# An antibody Fv against a Myxococcota peptidase C-terminal domain protein

The starting design is an antibody Fv whose heavy chain (HC) and light chain (LC) sit together on a mostly loop-built surface of the target, a Myxococcota protein containing an archaeal/bacterial peptidase C-terminal domain. All structures and binding outcomes here are computed, and none comes from an assay.

Target: MAVTYTRSSGGGSSGGGRATSATFSGSLAAGTAASHGPLAVVPGTRFELGMTGSGDPDLYLRFGAAPTAALYDCRPYKDGAAETCSLTVPAGQTQAFIAVNGYTTSTYQLNASYTTP

Starting design: VH: EVQLQESGPSLVKPSQTLSLTCSVTGDSVTLNEWSWIRKFPGNKLEYMGYIFSDGTTEYHPSLKSRISITRDTSKNQYYLQLNSVTTEDTATYYCARIKGGYWGQGTSVTVSS VL: DIVLTQSPATLSVTPGDSVSLSCRASQSISDRLHWYQQKSHESPRLLIKYTSELESGIPSRFSGSGSGTDFTLSINSVETEDFGMYFCQQSRGPLFTFGGGTKLEIK

A model of the two together, with the target as the first chain:
């Protein structure tokens, strides 16, 4: 299981944080999973997360704790690798946790756009 | 290709347990999420619950006290048990992998004295 | 849970007519709305996934549109094999739900 990640920031603070982005990538054998983050986020701001890749990776996003099969804030649940989450960071939450499960042998790249403190 | 096949009794008496089997080919019951769905007389569909790849389950709240979904990985099968049935449980029962739209052919179950 | 309301309950048409079936969600489900067809004595057949993506093997006279809470299945020039039940289904989860269905029948 191999994962990589890259982060870039838009610079200075603005009204409770600054715009930033992060990327992650990985390769999964069928029946395996990877975790990314947590990312530092600002409550009340938008969080955008996209996945591309091959096979059937399944994307989970949860604020405040690692996602589980039954507990998540977003799970697109598409066949194939192209999946997106777009939502507002809940009140009181300062961390975003990302998980990817491989239903088949999978590769993926994640791109997150969000506000960080 | 993923294929699902329901099997079990077509008639069950009130207060008994309904037990159904789904046999899966073309995929593993350990790698995806596997569900039971039923269609009542009058063409209403109800998503009863499912078993996740890690073996945990999620059930419709109205059924939670009497439903159980389990699996046997060596047979590549998963199961529905519905306890204390009444005539309101009369329906066509489907097993399905909703991701990708794979359904069994359905099995008709009547609950009657 | 998320309630899906389909309308009309029954739609009577002549082959060749173009029709639209409505599905409304009780809360926003983004694009996580799917359409199934079910004919008598058959299992549901997936037609449209994620609001507008036509499933492989489904004729191009079927199309889907909408977003958020309001969704439409359109059939351009209904054919005799199209008569039957149509259900919408949401996958925002965690509990998936179905609409009450629209019966498409010959006038």
């Amino acid at each position: 299981m191999a994962v990589t990640y890259t982060r870039s920031s838009g610079g200075g603070s603005s009204g409770g944080g600054r715009a930033t982005s992060a990327t992650f990538s990985g390769s999964l054998a069928a029946g395996t999973a990877a975790s990314h983050g947590p990312l530092a986020v600002v409550p009340g701001t938008r969080f955008e997360l996209g996945m591309t890749g091959s096979g059937d990776p399944d994307l989970y996003l949860r604020f405040g704790a690692a996602p589980t099969a039954a507990l998540y804030d977003c799970r697109p649940y598409k066949d194939g690798a192209a999946e997106t989450c777009s939502l507002t960071v809940p009140a009181g939450q300062t961390q975003a946790f990302i998980a990817v499960n491989g239903y088949t042998t999978s590769t993926y790249q994640l791109n997150a756009s969000y506000t960080t403190p | 290709e993923v294929q699902l096949q329901e099997s079990g009794p077509s008639l069950v008496k009130p207060s008994q347990t309904l037990s159904l089997t789904c046999s899966v080919t073309g995929d593993s019951v350990t790698l995806n999420e596997w569900s039971w769905i039923r269609k009542f007389p009058g063409n209403k569909l109800e998503y009863m619950g499912y078993i996740f790849s890690d073996g945990t389950t999620e059930y419709h709240p109205s059924l939670k006290s009497r439903i159980s979904i389990t699996r046997d990985t060596s047979k590549n099968q998963y199961y529905l048990q519905l306890n204390s049935v009444t005539t309101e449980d009369t329906a066509t029962y489907y097993c399905a992998r909703i991701k990708g739209g794979y359904w069994g052919q359905g099995t008709s179950v009547t609950v009657s004295s | 849970d998320i309630v899906l309301t389909q309308s009309p309950a029954t739609l009577s048409v002549t082959p060749g007519d173009s029709v639209s079936l409505s599905c409304r969600a009780s809360q926003s489900i983004s694009d996580r709305l799917h359409w199934y067809q079910q004919k008598s004595h058959e299992s549901p057949r997936l037609l449209i996934k994620y609001t507008s993506e036509l499933e492989s093997g489904i004729p191009s006279r079927f199309s889907g549109s909408g977003s958020g809470t309001d969704f439409t299945l359109s059939i351009n020039s209904v054919e005799t094999e199209d008569f039957g039940m149509y259900f919408c289904q949401q996958s925002r989860g965690p509990l998936f739900t179905f609409g009450g269905g629209t019966k498409l029948e010959i006038k």

Numbering runs sequentially along each chain, and residues without an HC or LC label belong to the target. HC Glu33 forms a salt bridge with Arg75, and HC Lys99 forms one with Asp56. The LC lies along Pro76, Tyr77 and Lys78, while HC Phe52 covers Ala69 and Ala70. Each candidate carries one mutation and is compared with the parent, the best design up to that point.

## LC tyrosine 50 to histidine

Carrying histidine at LC 50, the binder is predicted to bind less well than the parent. In CDR-L2, the tyrosine hydrogen-bonds to the Tyr77 backbone and rests against Lys78. The candidate has no reliable pose, so its contacts are unknown, but a smaller, mostly neutral ring may be a poor partner for that lysine.

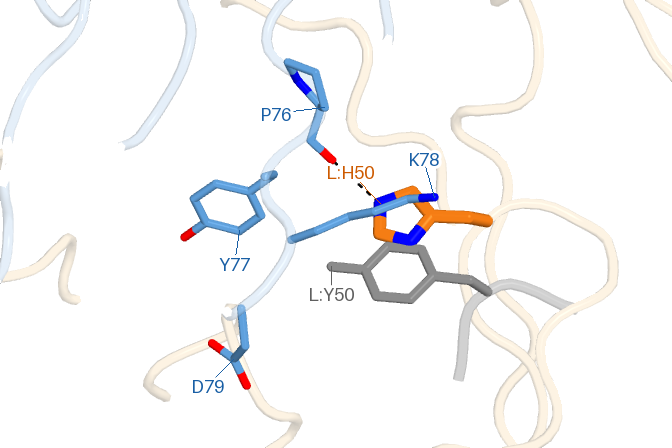
LC tyrosine 50 to histidine near target Pro76, Tyr77, Lys78 and Asp79, with the old side chain gray, the new one orange and the target blue. Here and below, any dashes link polar atoms that lie close in one sampled model; a bond that most other predictions lack is treated as absent in the text.

## LC proline 94 to alanine

Alanine at LC 94 is a probable impairment to predicted binding. The proline, in CDR-L3, only grazes Tyr72, and the alanine variant cannot be placed with confidence. So light a contact hardly explains the result; proline's restraint on the loop backbone may matter more.

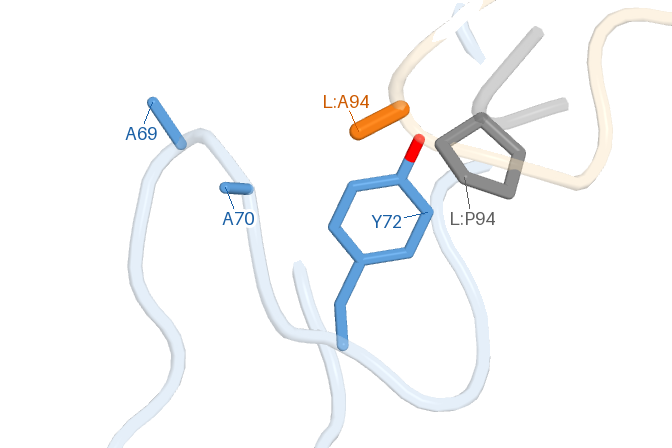
LC proline 94 to alanine, with target Ala69, Ala70 and Tyr72.

## HC glutamate 58 to leucine

With leucine at HC 58, the candidate is expected to associate more readily, and it becomes the parent. The CDR-H2 glutamate just brushes Ala70, and leucine makes no lasting target contact. The contacts do not explain the gain, though shedding an unpaired charge near a nonpolar patch could help.

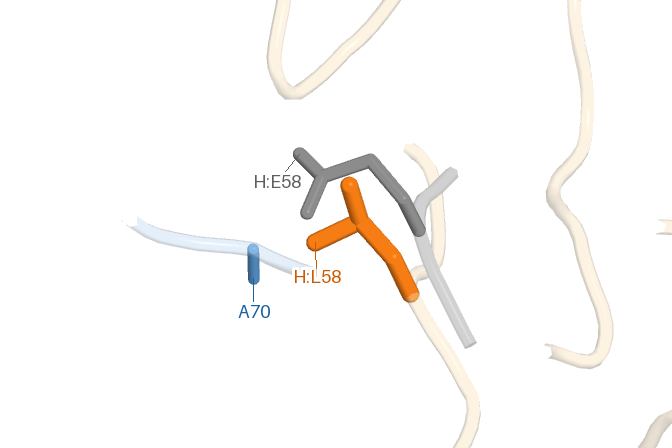
HC glutamate 58 to leucine, with target Ala70.

## LC arginine 32 to glutamine

Glutamine at LC 32 makes the modelled binder far superior to the parent and is carried forward. The CDR-L1 arginine simply lies against Pro76. Glutamine keeps that contact and hydrogen-bonds to the backbone of Arg75 and Pro76, while the LC Arg92 backbone gains a hydrogen bond to Tyr72. A neutral amide can both donate and accept hydrogen bonds, and it probably suits this exposed backbone better than a long cation near Arg75.

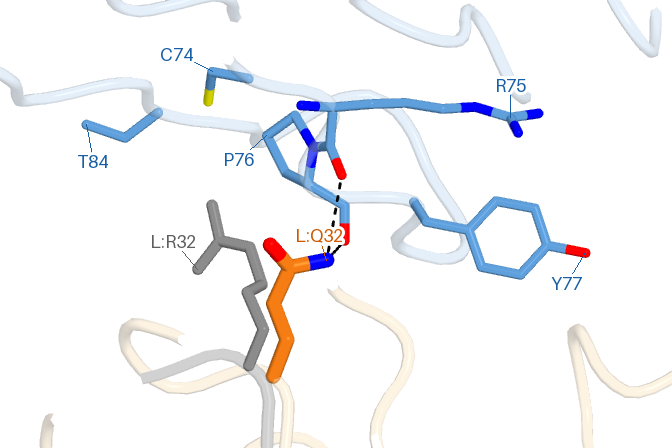
LC arginine 32 to glutamine, with target Cys74, Arg75, Pro76, Tyr77 and Thr84.

## HC glutamate 33 to asparagine

For predicted binding, asparagine at HC 33 is detrimental. The CDR-H1 glutamate pairs with Arg75 and hydrogen-bonds to Tyr77 and Tyr103, whereas the shorter, neutral asparagine scarcely reaches them. LC Tyr50 gains a hydrogen bond to the Pro76 backbone, but LC Asp31, Gln32 and Arg92 lose contacts. Glutamate's reach and charge appear to outweigh the cost of sitting near the like-charged Asp58.

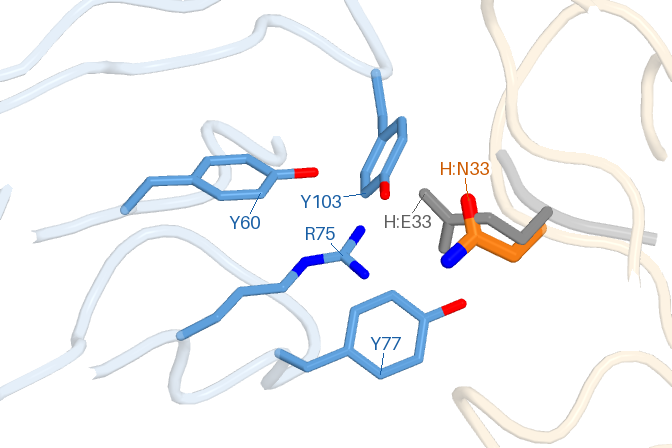
HC glutamate 33 to asparagine, with target Tyr60, Arg75, Tyr77 and Tyr103.

## LC phenylalanine 96 to tyrosine

Tyrosine at LC 96 gives a much worse predicted binder. The CDR-L3 phenylalanine sits against Tyr77, but tyrosine only skims Arg75 and Tyr77. HC Glu33 loses its hydrogen bonds to Tyr77 and Tyr103, and new ones from its backbone and from LC Tyr50 do not compensate. The added hydroxyl seems to disturb the neighboring polar network.

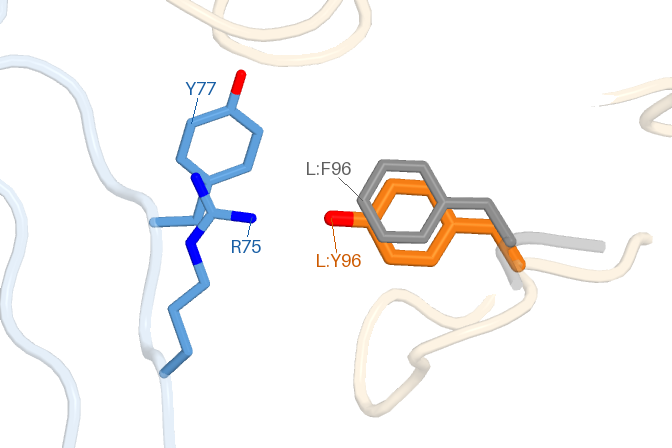
LC phenylalanine 96 to tyrosine, with target Arg75 and Tyr77.

## HC glycine 100 to leucine

Carrying leucine at HC 100, the binder is impaired in modelled binding. The CDR-H3 glycine has a faint contact with Asp79, and leucine has one with Tyr77. New contacts appear, including HC Ile98 against Tyr77 and a salt bridge from HC Lys99 to Asp79. However, the hydrogen bonds from HC Glu33 to Tyr77 and from the LC Arg92 backbone to Tyr72 disappear, suggesting that the bulk shifts the fit.

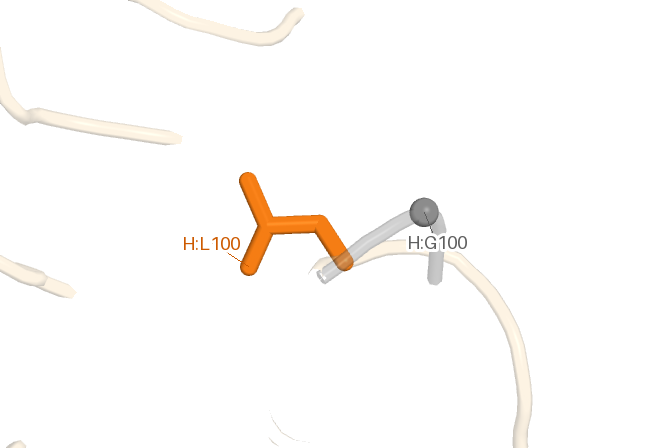
HC glycine 100 to leucine, with the old binder laid onto the new pose and no target residue near enough to draw.

## HC phenylalanine 52 to tyrosine

Tyrosine at HC 52 is a probable wash for predicted binding, so the parent stays. Either ring lies against Ala69 from CDR-H2. Tyrosine adds a hydrogen bond to the Ala69 backbone, while LC Asp31 loses its salt bridge to Lys78, and these changes may cancel.

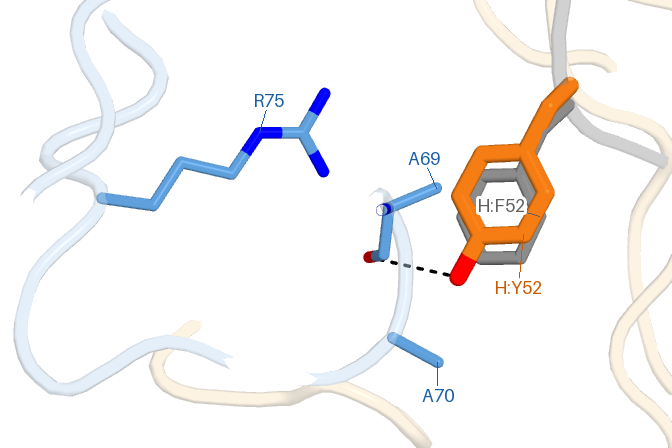
HC phenylalanine 52 to tyrosine, with target Ala69, Ala70 and Arg75.

## LC phenylalanine 96 to isoleucine

With isoleucine at LC 96, the candidate is expected to associate far less readily than the parent. Phenylalanine's contact with Tyr77 goes, and isoleucine makes no stable contact in its place. Hydrophobicity alone is apparently not enough: a short, branched side chain lacks the ring's reach and flat face.

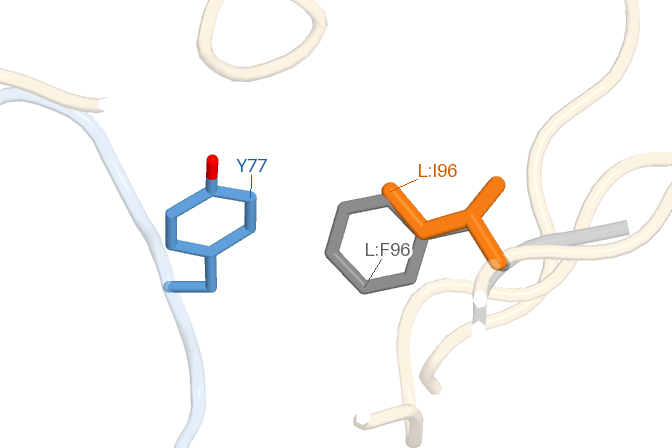
LC phenylalanine 96 to isoleucine, with target Tyr77.

## LC tyrosine 50 to aspartate

Aspartate at LC 50 makes the binder superior in predicted binding, and this candidate becomes the parent. The tyrosine lies against Tyr77 and Lys78 and hydrogen-bonds to their backbone. Aspartate gives up those bonds but stays against Lys78 and forms a salt bridge with it. Charge pairing probably more than repays the lost ring, which histidine could not do.

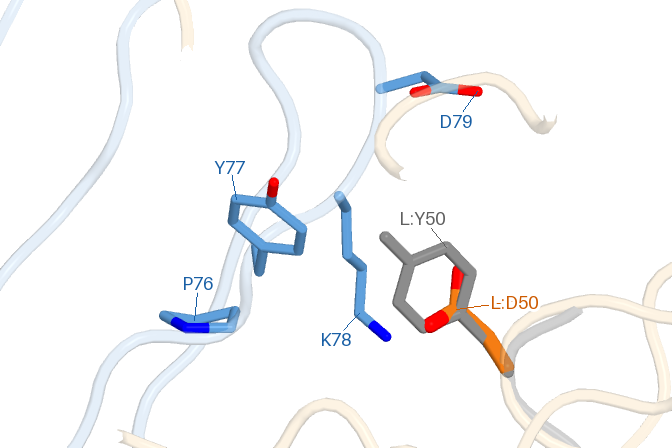
LC tyrosine 50 to aspartate, with target Pro76, Tyr77, Lys78 and Asp79.

## HC glycine 100 to lysine

For modelled binding, lysine at HC 100 is detrimental. It makes fuller contact with Asp79 than glycine does, but forms no salt bridge. The contacts leave the loss unexplained. Since leucine also fares worse, CDR-H3 may need glycine's small size or backbone freedom.

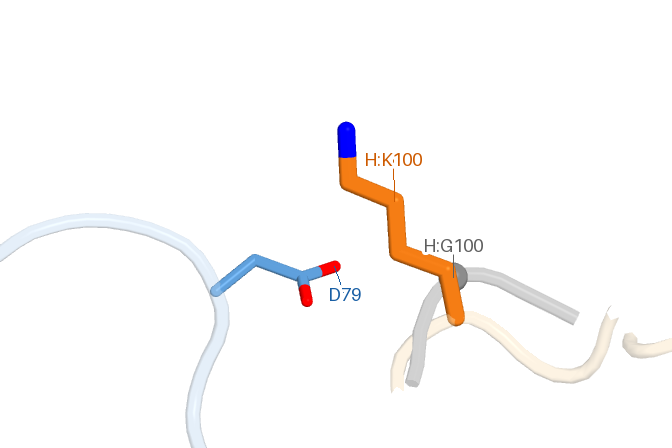
HC glycine 100 to lysine, with target Asp79.

## HC asparagine 32 to arginine

Arginine at HC 32 brings essentially no change in predicted binding and is not kept. Like the CDR-H1 asparagine, it rests against Tyr103, and it adds a salt bridge to Asp56. That aspartate already pairs with HC Lys99, so another cation may gain too little to pay for its desolvation.

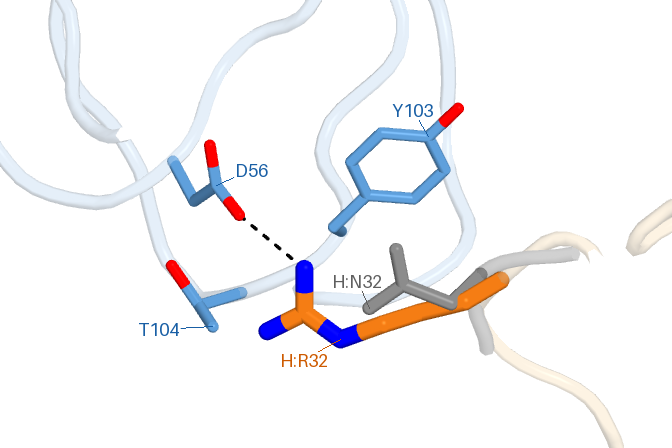
HC asparagine 32 to arginine, with target Asp56, Tyr103 and Thr104.

## LC phenylalanine 96 to tyrosine

Carrying tyrosine at LC 96, now alongside LC Asp50, the binder is greatly impaired in predicted binding. Firm contact with Tyr77 again gives way to glancing contact with Arg75 and Tyr77. HC Glu33 again trades its hydrogen bonds to Tyr77 and Tyr103 for one from its backbone. Extra packing by HC Glu33 and HC Lys99 does not rescue it, so the hydroxyl looks unwelcome in both parents.

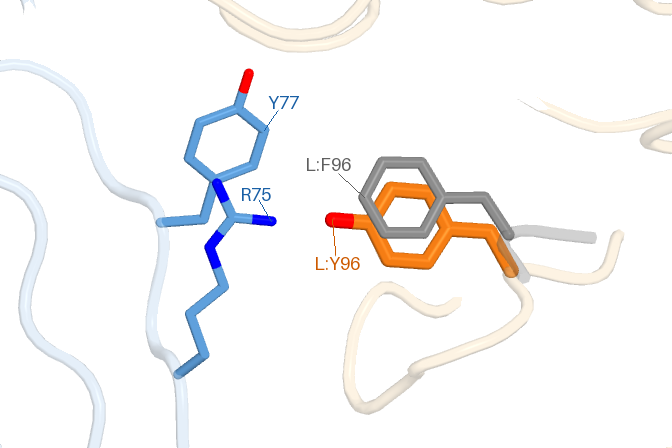
LC phenylalanine 96 to tyrosine, with target Arg75 and Tyr77.

## LC proline 94 to leucine

Leucine at LC 94 is a large probable impairment to computed binding. In this parent the proline nestles against Ala70 and Tyr72. Leucine does too, yet the LC Arg92 backbone loses its hydrogen bond to Tyr72. Together with the alanine result, this suggests that proline shapes CDR-L3 in a way that nonpolar contact cannot replace.

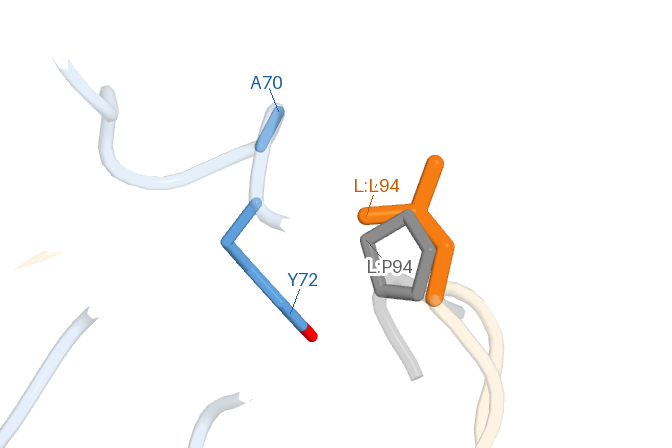
LC proline 94 to leucine, with target Ala70 and Tyr72.

## LC glycine 93 to valine

With valine at LC 93, the candidate is expected to associate much less readily. The CDR-L3 glycine lightly touches Tyr72, while valine has no consistent target contact, and the LC Arg92 backbone bond to Tyr72 is lost. A branched residue may be unable to adopt the backbone angles this loop needs.

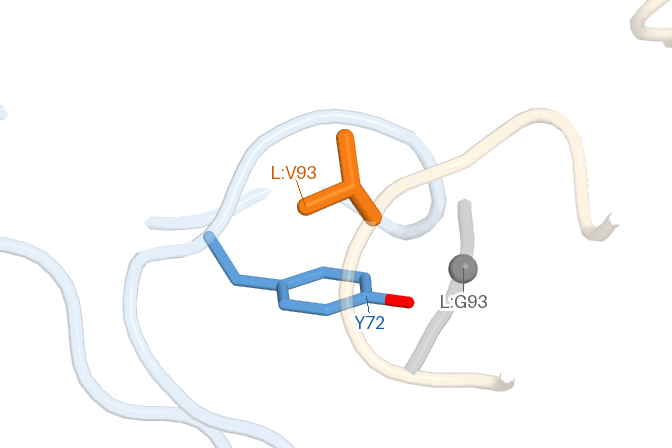
LC glycine 93 to valine, with target Tyr72.

## HC lysine 99 to threonine

Threonine at HC 99 makes the modelled binder far inferior to the parent. From CDR-H3, the lysine pairs with Asp56, hydrogen-bonds to the Lys78 backbone and lies against Tyr77 and Tyr103. The candidate yields no trustworthy pose, plausibly because threonine has neither the charge nor the length for these roles.

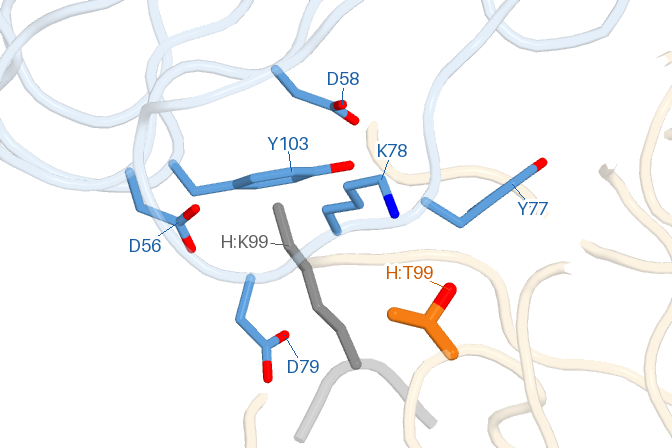
HC lysine 99 to threonine, with target Asp56, Asp58, Tyr77, Lys78, Asp79 and Tyr103.

## LC glycine 93 to serine

For predicted binding, serine at LC 93 is detrimental, though less so than valine. It keeps glycine's faint contact with Tyr72, but the LC Arg92 backbone bond to Tyr72 again disappears. Even a small side chain seems to disturb this loop.

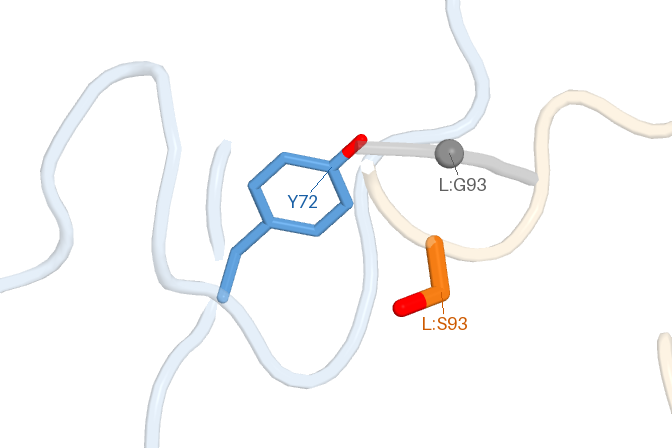
LC glycine 93 to serine, with target Tyr72.

## The resulting design

The best design combines HC glutamate 58 to leucine, LC arginine 32 to glutamine and LC tyrosine 50 to aspartate. It is predicted to bind far better than the start, with a confidently modelled interface.

Final design: VH: EVQLQESGPSLVKPSQTLSLTCSVTGDSVTLNEWSWIRKFPGNKLEYMGYIFSDGTTLYHPSLKSRISITRDTSKNQYYLQLNSVTTEDTATYYCARIKGGYWGQGTSVTVSS VL: DIVLTQSPATLSVTPGDSVSLSCRASQSISDQLHWYQQKSHESPRLLIKDTSELESGIPSRFSGSGSGTDFTLSINSVETEDFGMYFCQQSRGPLFTFGGGTKLEIK

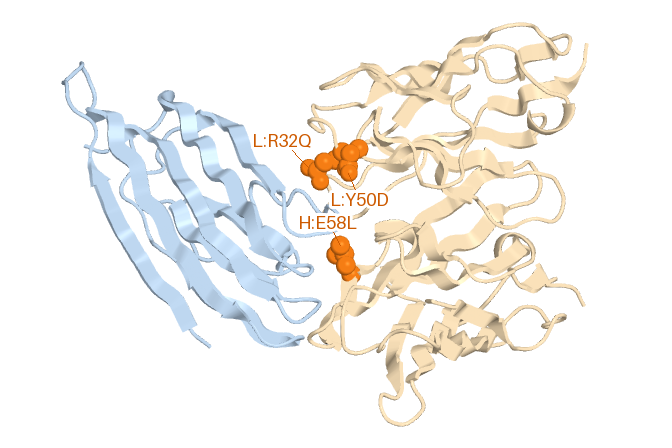
The whole final complex, with the target pale blue, the binder pale orange and side chains that differ from the start as orange spheres.

## What the predictions favor

Around Tyr77, the predictions favor a long acid at HC 33 for Arg75 and the tyrosines, a long cation at HC 99 for Asp56, and phenylalanine at LC 96. LC 32 does best with a neutral amide that bonds to the Arg75 and Pro76 backbone. LC 50 favors an acid, which joins LC Asp31 in pairing with Lys78, while framework LC Lys49 pairs with Asp79.

Loop shape appears to matter as well. The predictions favor keeping HC Gly100, along with LC Gly93 and LC Pro94, which seem to position the LC Arg92 backbone against Tyr72. Leucine is preferred to glutamate at HC 58, while HC 52 tolerates tyrosine and HC 32 tolerates arginine without gain.

The changes to avoid are short, neutral residues at HC 33 or HC 99, histidine at LC 50, a hydroxyl or branched side chain at LC 96, and replacement of those glycines or the proline. On this target, a new contact does not by itself improve predicted binding, especially when it disrupts the hydrogen bonds to Tyr72 and Tyr77.